# Designing a minibinder against invasion protein IalB

The target is invasion protein IalB from Acetobacter.

Target sequence: MTIFARILTHTADFLRHSGWTGMFLRNAPVFALCLVAHSAWAAPVSQSAEAPSSLSETYQDWQVSCVQPSGQNARHCNVSQQQMDNKSRQRVLAIELSPVGDKASGVLLMPFGLALEKGVQIKADNTNLDMSLQYRTCLPQGCIAPVVFDAGTLIALRKVPSLKIIAHAADGSQNPIFSVSLKGFGVALDRASSLIR

Starting binder sequence: SKEEEMAKYVKRKLKIIKKELEAELKKSKKAGKKRLFKSTKDALKFLNGIMSSKVSDKKLIKMYHIFLMYALVAFADFQ

Co-folded model of the target and the binder:
Amino acid sequence: MTIFARILTHTADFLRHSGWTGMFLRNAPVFALCLVAHSAWAAPVSQSAEAPSSLSETYQDWQVSCVQPSGQNARHCNVSQQQMDNKSRQRVLAIELSPVGDKASGVLLMPFGLALEKGVQIKADNTNLDMSLQYRTCLPQGCIAPVVFDAGTLIALRKVPSLKIIAHAADGSQNPIFSVSLKGFGVALDRASSLIR
Amino acid sequence: SKEEEMAKYVKRKLKIIKKELEAELKKSKKAGKKRLFKSTKDALKFLNGIMSSKVSDKKLIKMYHIFLMYALVAFADFQ
């Protein structure tokens, strides 16, 4: 069993124990309340200048979360977004990215009901972006596809309002297209990169 | 509380994953797999920092979540 498979097993187990929907709902439905409260509560960058062991900030449709383990100068940050169905209060999809050098890499969480063997495509209007991703595994809350955006891709993504995620319906019906907002993405990524340094 | 139970769970998992990363570090060094060795060393450094942190249960759980996401990305090339 590879180290990747072990980490994936630990991730699935963590999400089961945390009540995944509840944990993201604590951060995410706090989106509506937390976005307003974050404007009043969110420590301005000045309070985080000496960055505590953890912090959470919101930039339009993207959240920055960082931790700094004790005795280390290195911080570890994610930028993330999730989309919820307001009626069912279930996640439609989620994306979590970390800055890694001049790239960003992470995971895309897709809903069930998709043809896994066909993967997903990522496109953005008015760009030549055309990425194909393969699913790695499914959790109780959805299926994971790893993603890497290189430096050129990140430059292009800063210039467009949204990503298109093109999937394949498992029942052979029309291919669903998910729109991921990029409002605040560039600022969130810059903030995460500055906090890592 | 649920938060206390989750933090106890996280502390157990950190110890287990530490042993797995230490084993992988030795194997990758012997095999001359430089990229895997570096990824494993960096992940172990992060995990050891979490384990030595004296933080609230809520912060510990958040650190573990971010660690898991980091590690999935760090090891994606070594499936």

All structures and effects on binding described here come from computational prediction, not from laboratory measurement.

## The binder's third helix and tail

The first mutant, K59E in the binder's third helix, is superior to the starting design by the score and is carried forward. Lys59 only rests against the target's Ser54, whereas Glu59 hydrogen bonds to it, and a carboxylate is a natural partner for a serine hydroxyl. The binder's Lys62 also gains a hydrogen bond to target Ser56. Together these probably outweigh the contact lost between binder Ile66 and target Cys66.

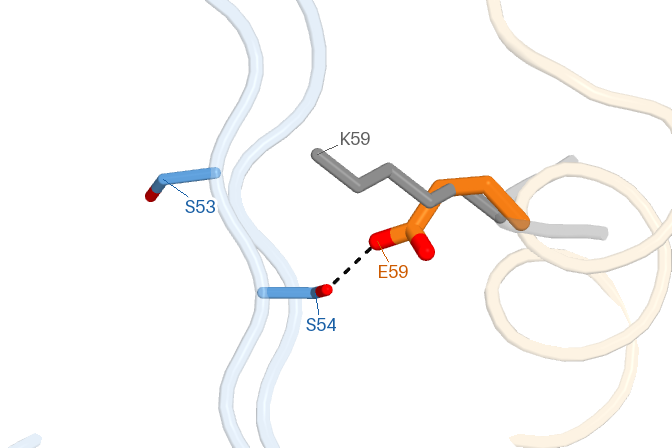
K59E beside target Ser53 and Ser54, with the old side chain in gray, the new one in orange and target residues in blue. In every panel, a dashed line is a polar contact in that particular model; the text follows the consensus of the predictions, so the two can differ.

H65K, in the same helix, scores as inferior, so histidine stays. His65 lies against target Phe14 and hydrogen bonds to Glu96. Lysine might be expected to pair with that glutamate, but it bonds to the backbone of target Met23 instead, while still touching Phe14. Nearby binder residues also lose contact with target His10, Val67 and His76, which suggests a wider disturbance of the fit.

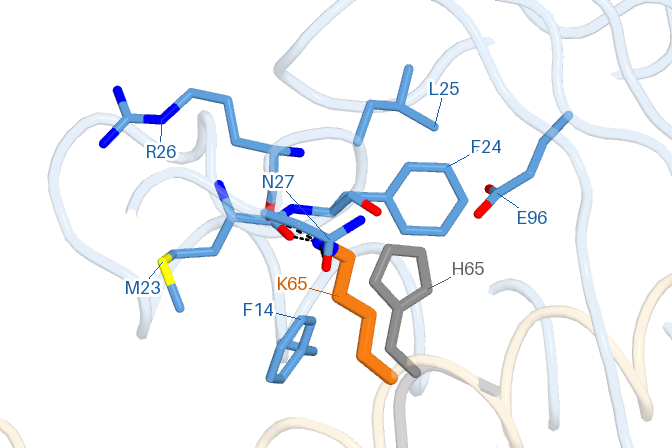
H65K with target Phe14, Met23 and Glu96.

In the binder's tail, F78E leaves the score about level and is not kept. Phe78 only grazes target Thr2 and Phe4, while Glu78 settles against Ile3 and Phe4. The aromatic ring seems to contribute little, and those hydrophobic side chains offer a charge no partner.

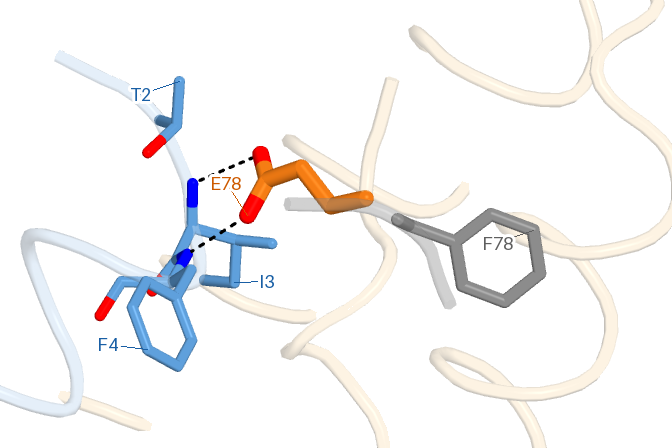
F78E near target Thr2, Ile3 and Phe4.

Back in the third helix, M69I is superior by the score and joins K59E in the best design so far. Isoleucine keeps methionine's contact with target Glu96 and gives up Val107, while binder Lys62 and Ile66 pick up target Ser65 and Cys66, respectively. The shorter side chain may help by letting its neighbors sit better on the target's strands.

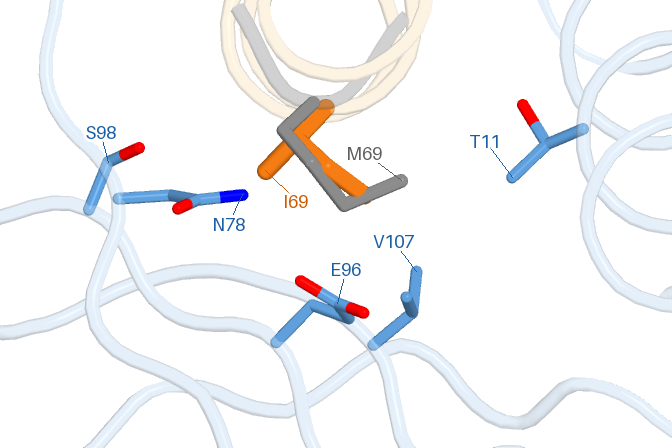
M69I among target Asn78, Glu96, Ser98 and Val107.

## Facing the target's helix and strands

The I17T mutant, altered in the first helix, is far inferior by the score and is dropped. Ile17 leans on target His10, but with threonine the binder cannot be placed reliably, so there are no new contacts to interpret. A smaller, polar residue that is less suited to helices could weaken either this patch or the binder's own fold.

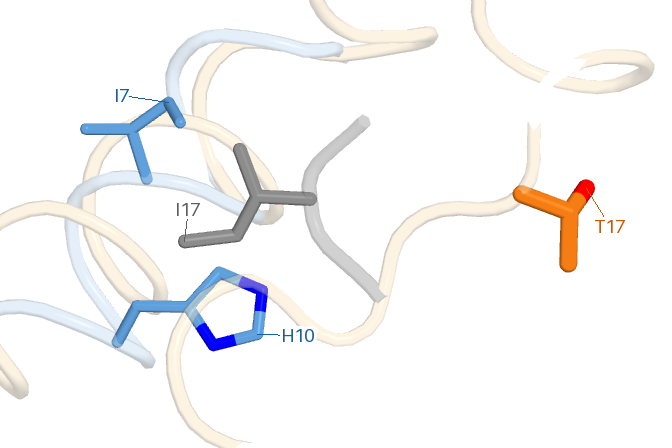
I17T laid onto the earlier design's pose, with target Ile7 and His10.

Changing the binder's last residue, Q79F, gives an inferior score, and glutamine is retained. Both side chains touch target Phe4 and Arg136, but only glutamine hydrogen bonds to the arginine. The ring finds no new partner, so the missing bond is the likely cost.

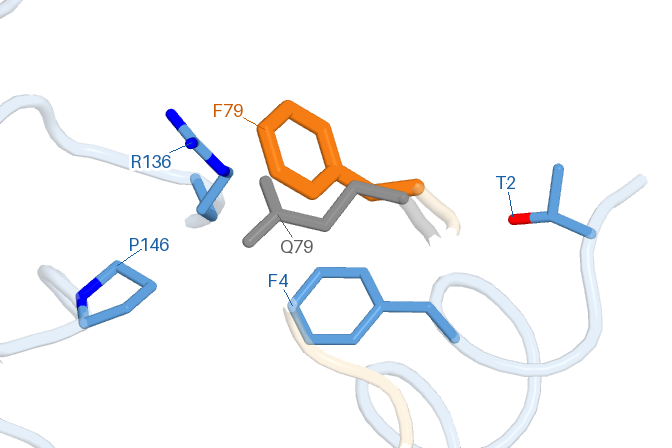
Q79F with target Thr2, Phe4, Arg136 and Pro146.

By the score, Y70W in the third helix is inferior to the best design so far and is set aside. Tryptophan lies against target His76 just as tyrosine does, and the binder even adds contacts with target Pro52 and Phe24 elsewhere. The contacts do not explain this result.

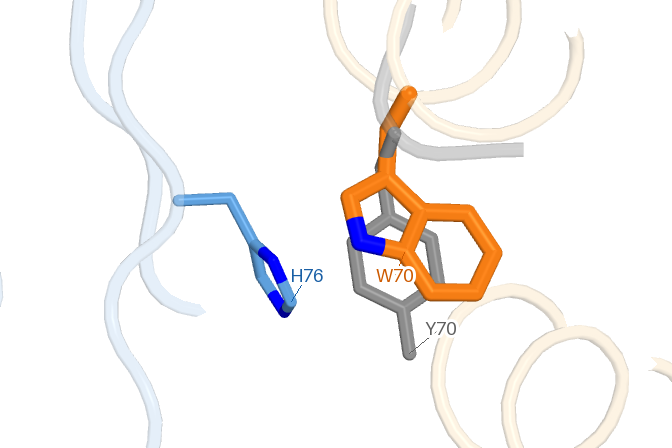
Y70W next to target His76.

One turn along, V73A proves far superior by the score and is adopted. Valine touches only target Ser105, yet the smaller alanine reaches Ser98 and Val100 as well. Binder Ile66 and Ile69 both gain target Asn78, and binder Ser53 adds a hydrogen bond to target Ser70. Alanine, which also favors helices, probably lets this one lie closer to the target's strands. The gain comes despite a few losses, including the bond from binder Gln79 to target Arg136.

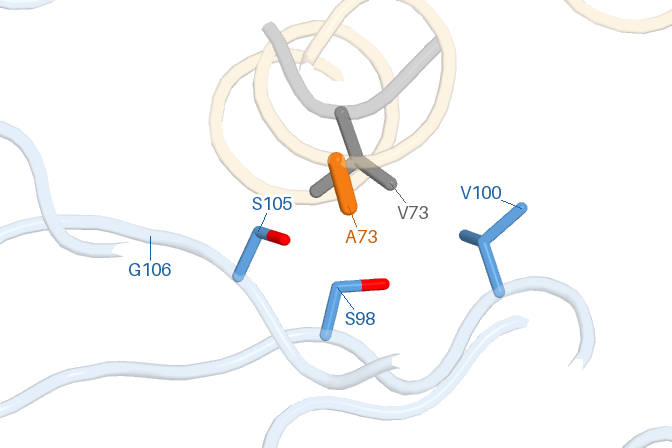
V73A facing target Ser98, Val100, Ser105 and Gly106.

## The binder's second and third helices

G49A, in the second helix, makes no real difference to the score, so glycine remains. The added methyl group firms up glancing contacts with target Pro69 and Gln72. There is evidently room beside this target loop, but filling it appears to earn little.

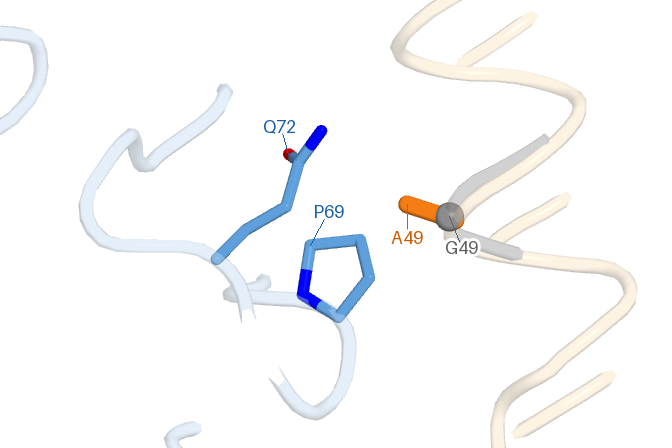
G49A beside target Pro69 and Gln72.

The third-helix substitution L72Y is inferior by the score and is not carried forward. Leu72 nestles among Phe4, Ile7, Leu8 and Thr11 of the target's helix. Tyrosine loses Ile7 and Thr11 and extends to target Ser105, Gly106 and Pro146, while binder Gln79 loses a backbone hydrogen bond to target Thr2. This mostly hydrophobic surface seems to suit leucine better than a long ring with a polar tip.

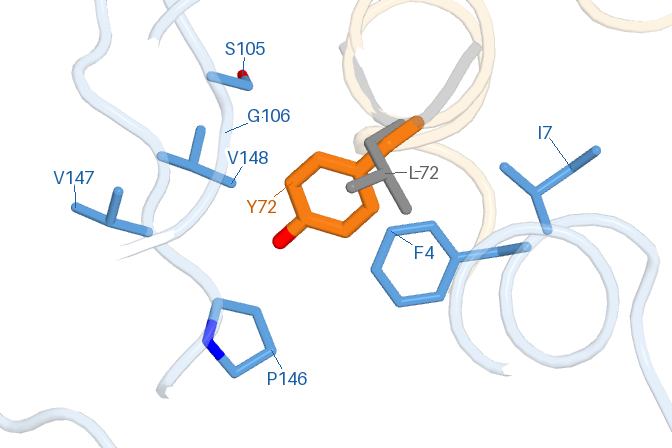
L72Y with target Phe4, Ile7, Ser105, Gly106 and Pro146.

Next door, A73L scores as far inferior, and alanine stays. Leucine touches target Ser105 and Gly106 but no longer Ser98 or Val100. Binder Ile66 and Ile69 both lose target Asn78, and Ile69 also loses Leu97. Leucine is a good helix former, so its poor showing alongside valine points to size: a bulky residue here probably props the helix away from the strands.

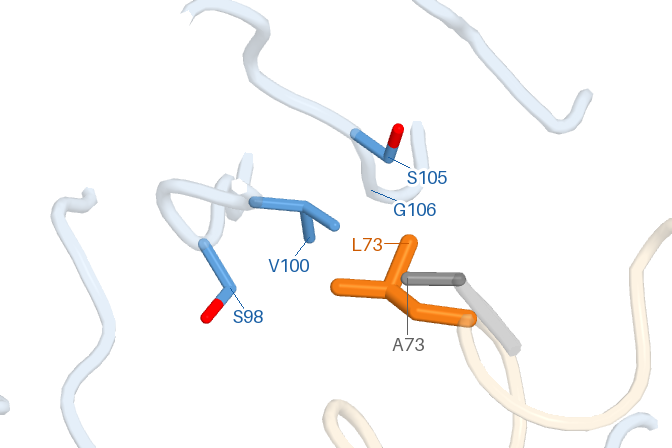
A73L facing target Ser98, Val100, Ser105 and Gly106.

## Along the target's helix and loops

Near the binder's N-terminus, K2W scores about the same as the best design so far and is left out. Lys2 has no lasting contact with the target, while tryptophan reaches target Ser18. A large ring brushing a small polar residue at the rim presumably buries too little surface to matter.

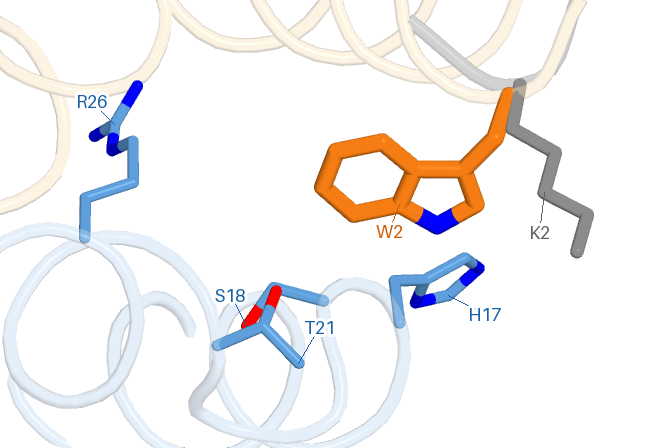
K2W near target His17, Ser18, Thr21 and Arg26.

With Y64N in the third helix, the design becomes far inferior by the score, and the substitution is discarded. Tyr64 sits against target Phe14, as do binder Ile61, His65 and Leu68. The asparagine mutant yields no trustworthy arrangement of the complex. A short amide may fail to replace the ring, either in this cluster or in the binder's own core.

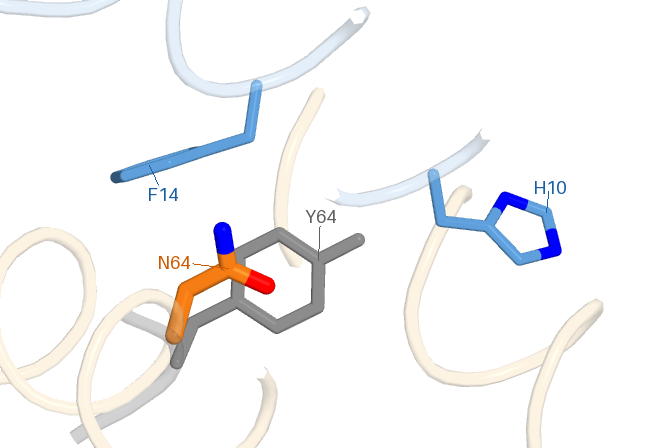
Y64N laid onto the earlier design's pose, with target His10 and Phe14.

S53A, in the loop before the binder's third helix, is neither superior nor inferior by the score, and serine is kept. Alanine gives up both the side-chain and backbone hydrogen bonds with target Ser70 and scarcely reaches it. Such bonds between loops may be worth little because water can satisfy the same groups.

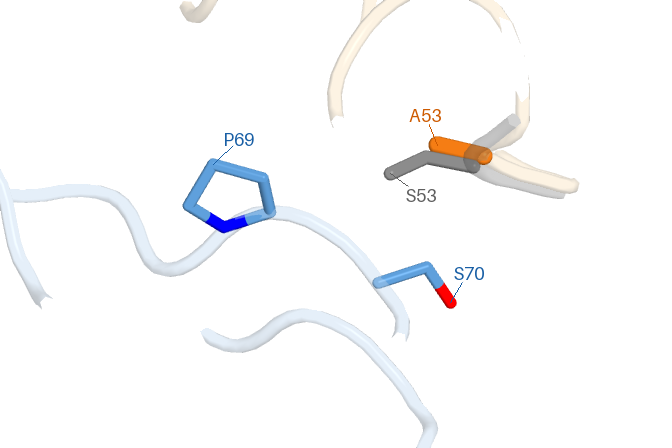
Binder substitution S53A beside target Pro69 and Ser70.

The score is essentially unchanged by E24G in the first helix, which is not adopted. Glu24 rests on target Ile3, glycine hardly meets it, and binder Leu21 loses its contact with Ile3 too. This end of the first helix appears to carry little of the interface.

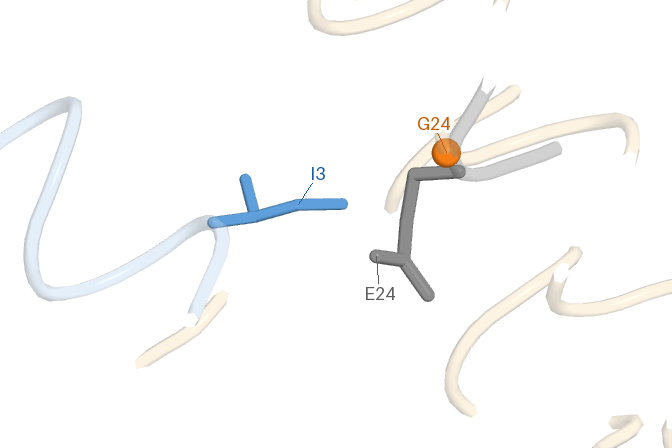
E24G next to target Ile3.

L21F, in the same helix, comes out about even by the score and is not kept. Phenylalanine retains leucine's contact with target Ile3 and adds Ile7, but binder Glu20 stops packing against target Arg6. The gain and loss may cancel, or both may be minor.

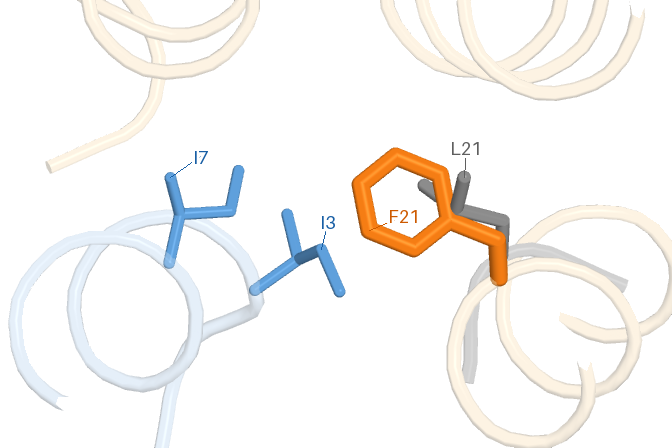
L21F with target Ile3 and Ile7.

## The interface as a whole

The best design overall combines K59E, M69I and V73A. It is far superior to the start by the score, and its interface is predicted with confidence.

Final binder sequence: SKEEEMAKYVKRKLKIIKKELEAELKKSKKAGKKRLFKSTKDALKFLNGIMSSKVSDKELIKMYHIFLIYALAAFADFQ

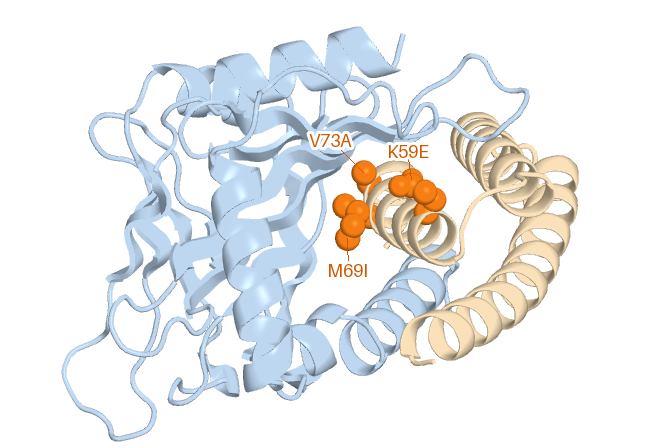
The final complex, with the target in pale blue, the binder in pale orange and the side chains from K59E, M69I and V73A as orange spheres.

The predictions favor a binder that covers the target's helix with sizable hydrophobic side chains. On the binder, that means Ile17 against target His10, Tyr64 against target Phe14, and Leu72 among target Phe4, Ile7, Leu8 and Thr11. Binder His65 links that helix to the strands by touching target Phe14 and hydrogen bonding to Glu96.

Against the strands, the predictions favor a close fit. Binder position 73 does best with a small alanine facing target Ser98, Val100 and Ser105. Position 69 prefers isoleucine to methionine, and position 59 prefers a glutamate that can hydrogen bond to target Ser54.

They most strongly disfavor bulk at binder position 73 and the small polar replacements tried at 17 and 64, followed by lysine at 65 and larger aromatics at 70, 72 and 79. The substitutions tried at 2, 21, 24, 49, 53 and 78 make little difference, so an extra contact at the rim is no reason in itself to expect tighter binding.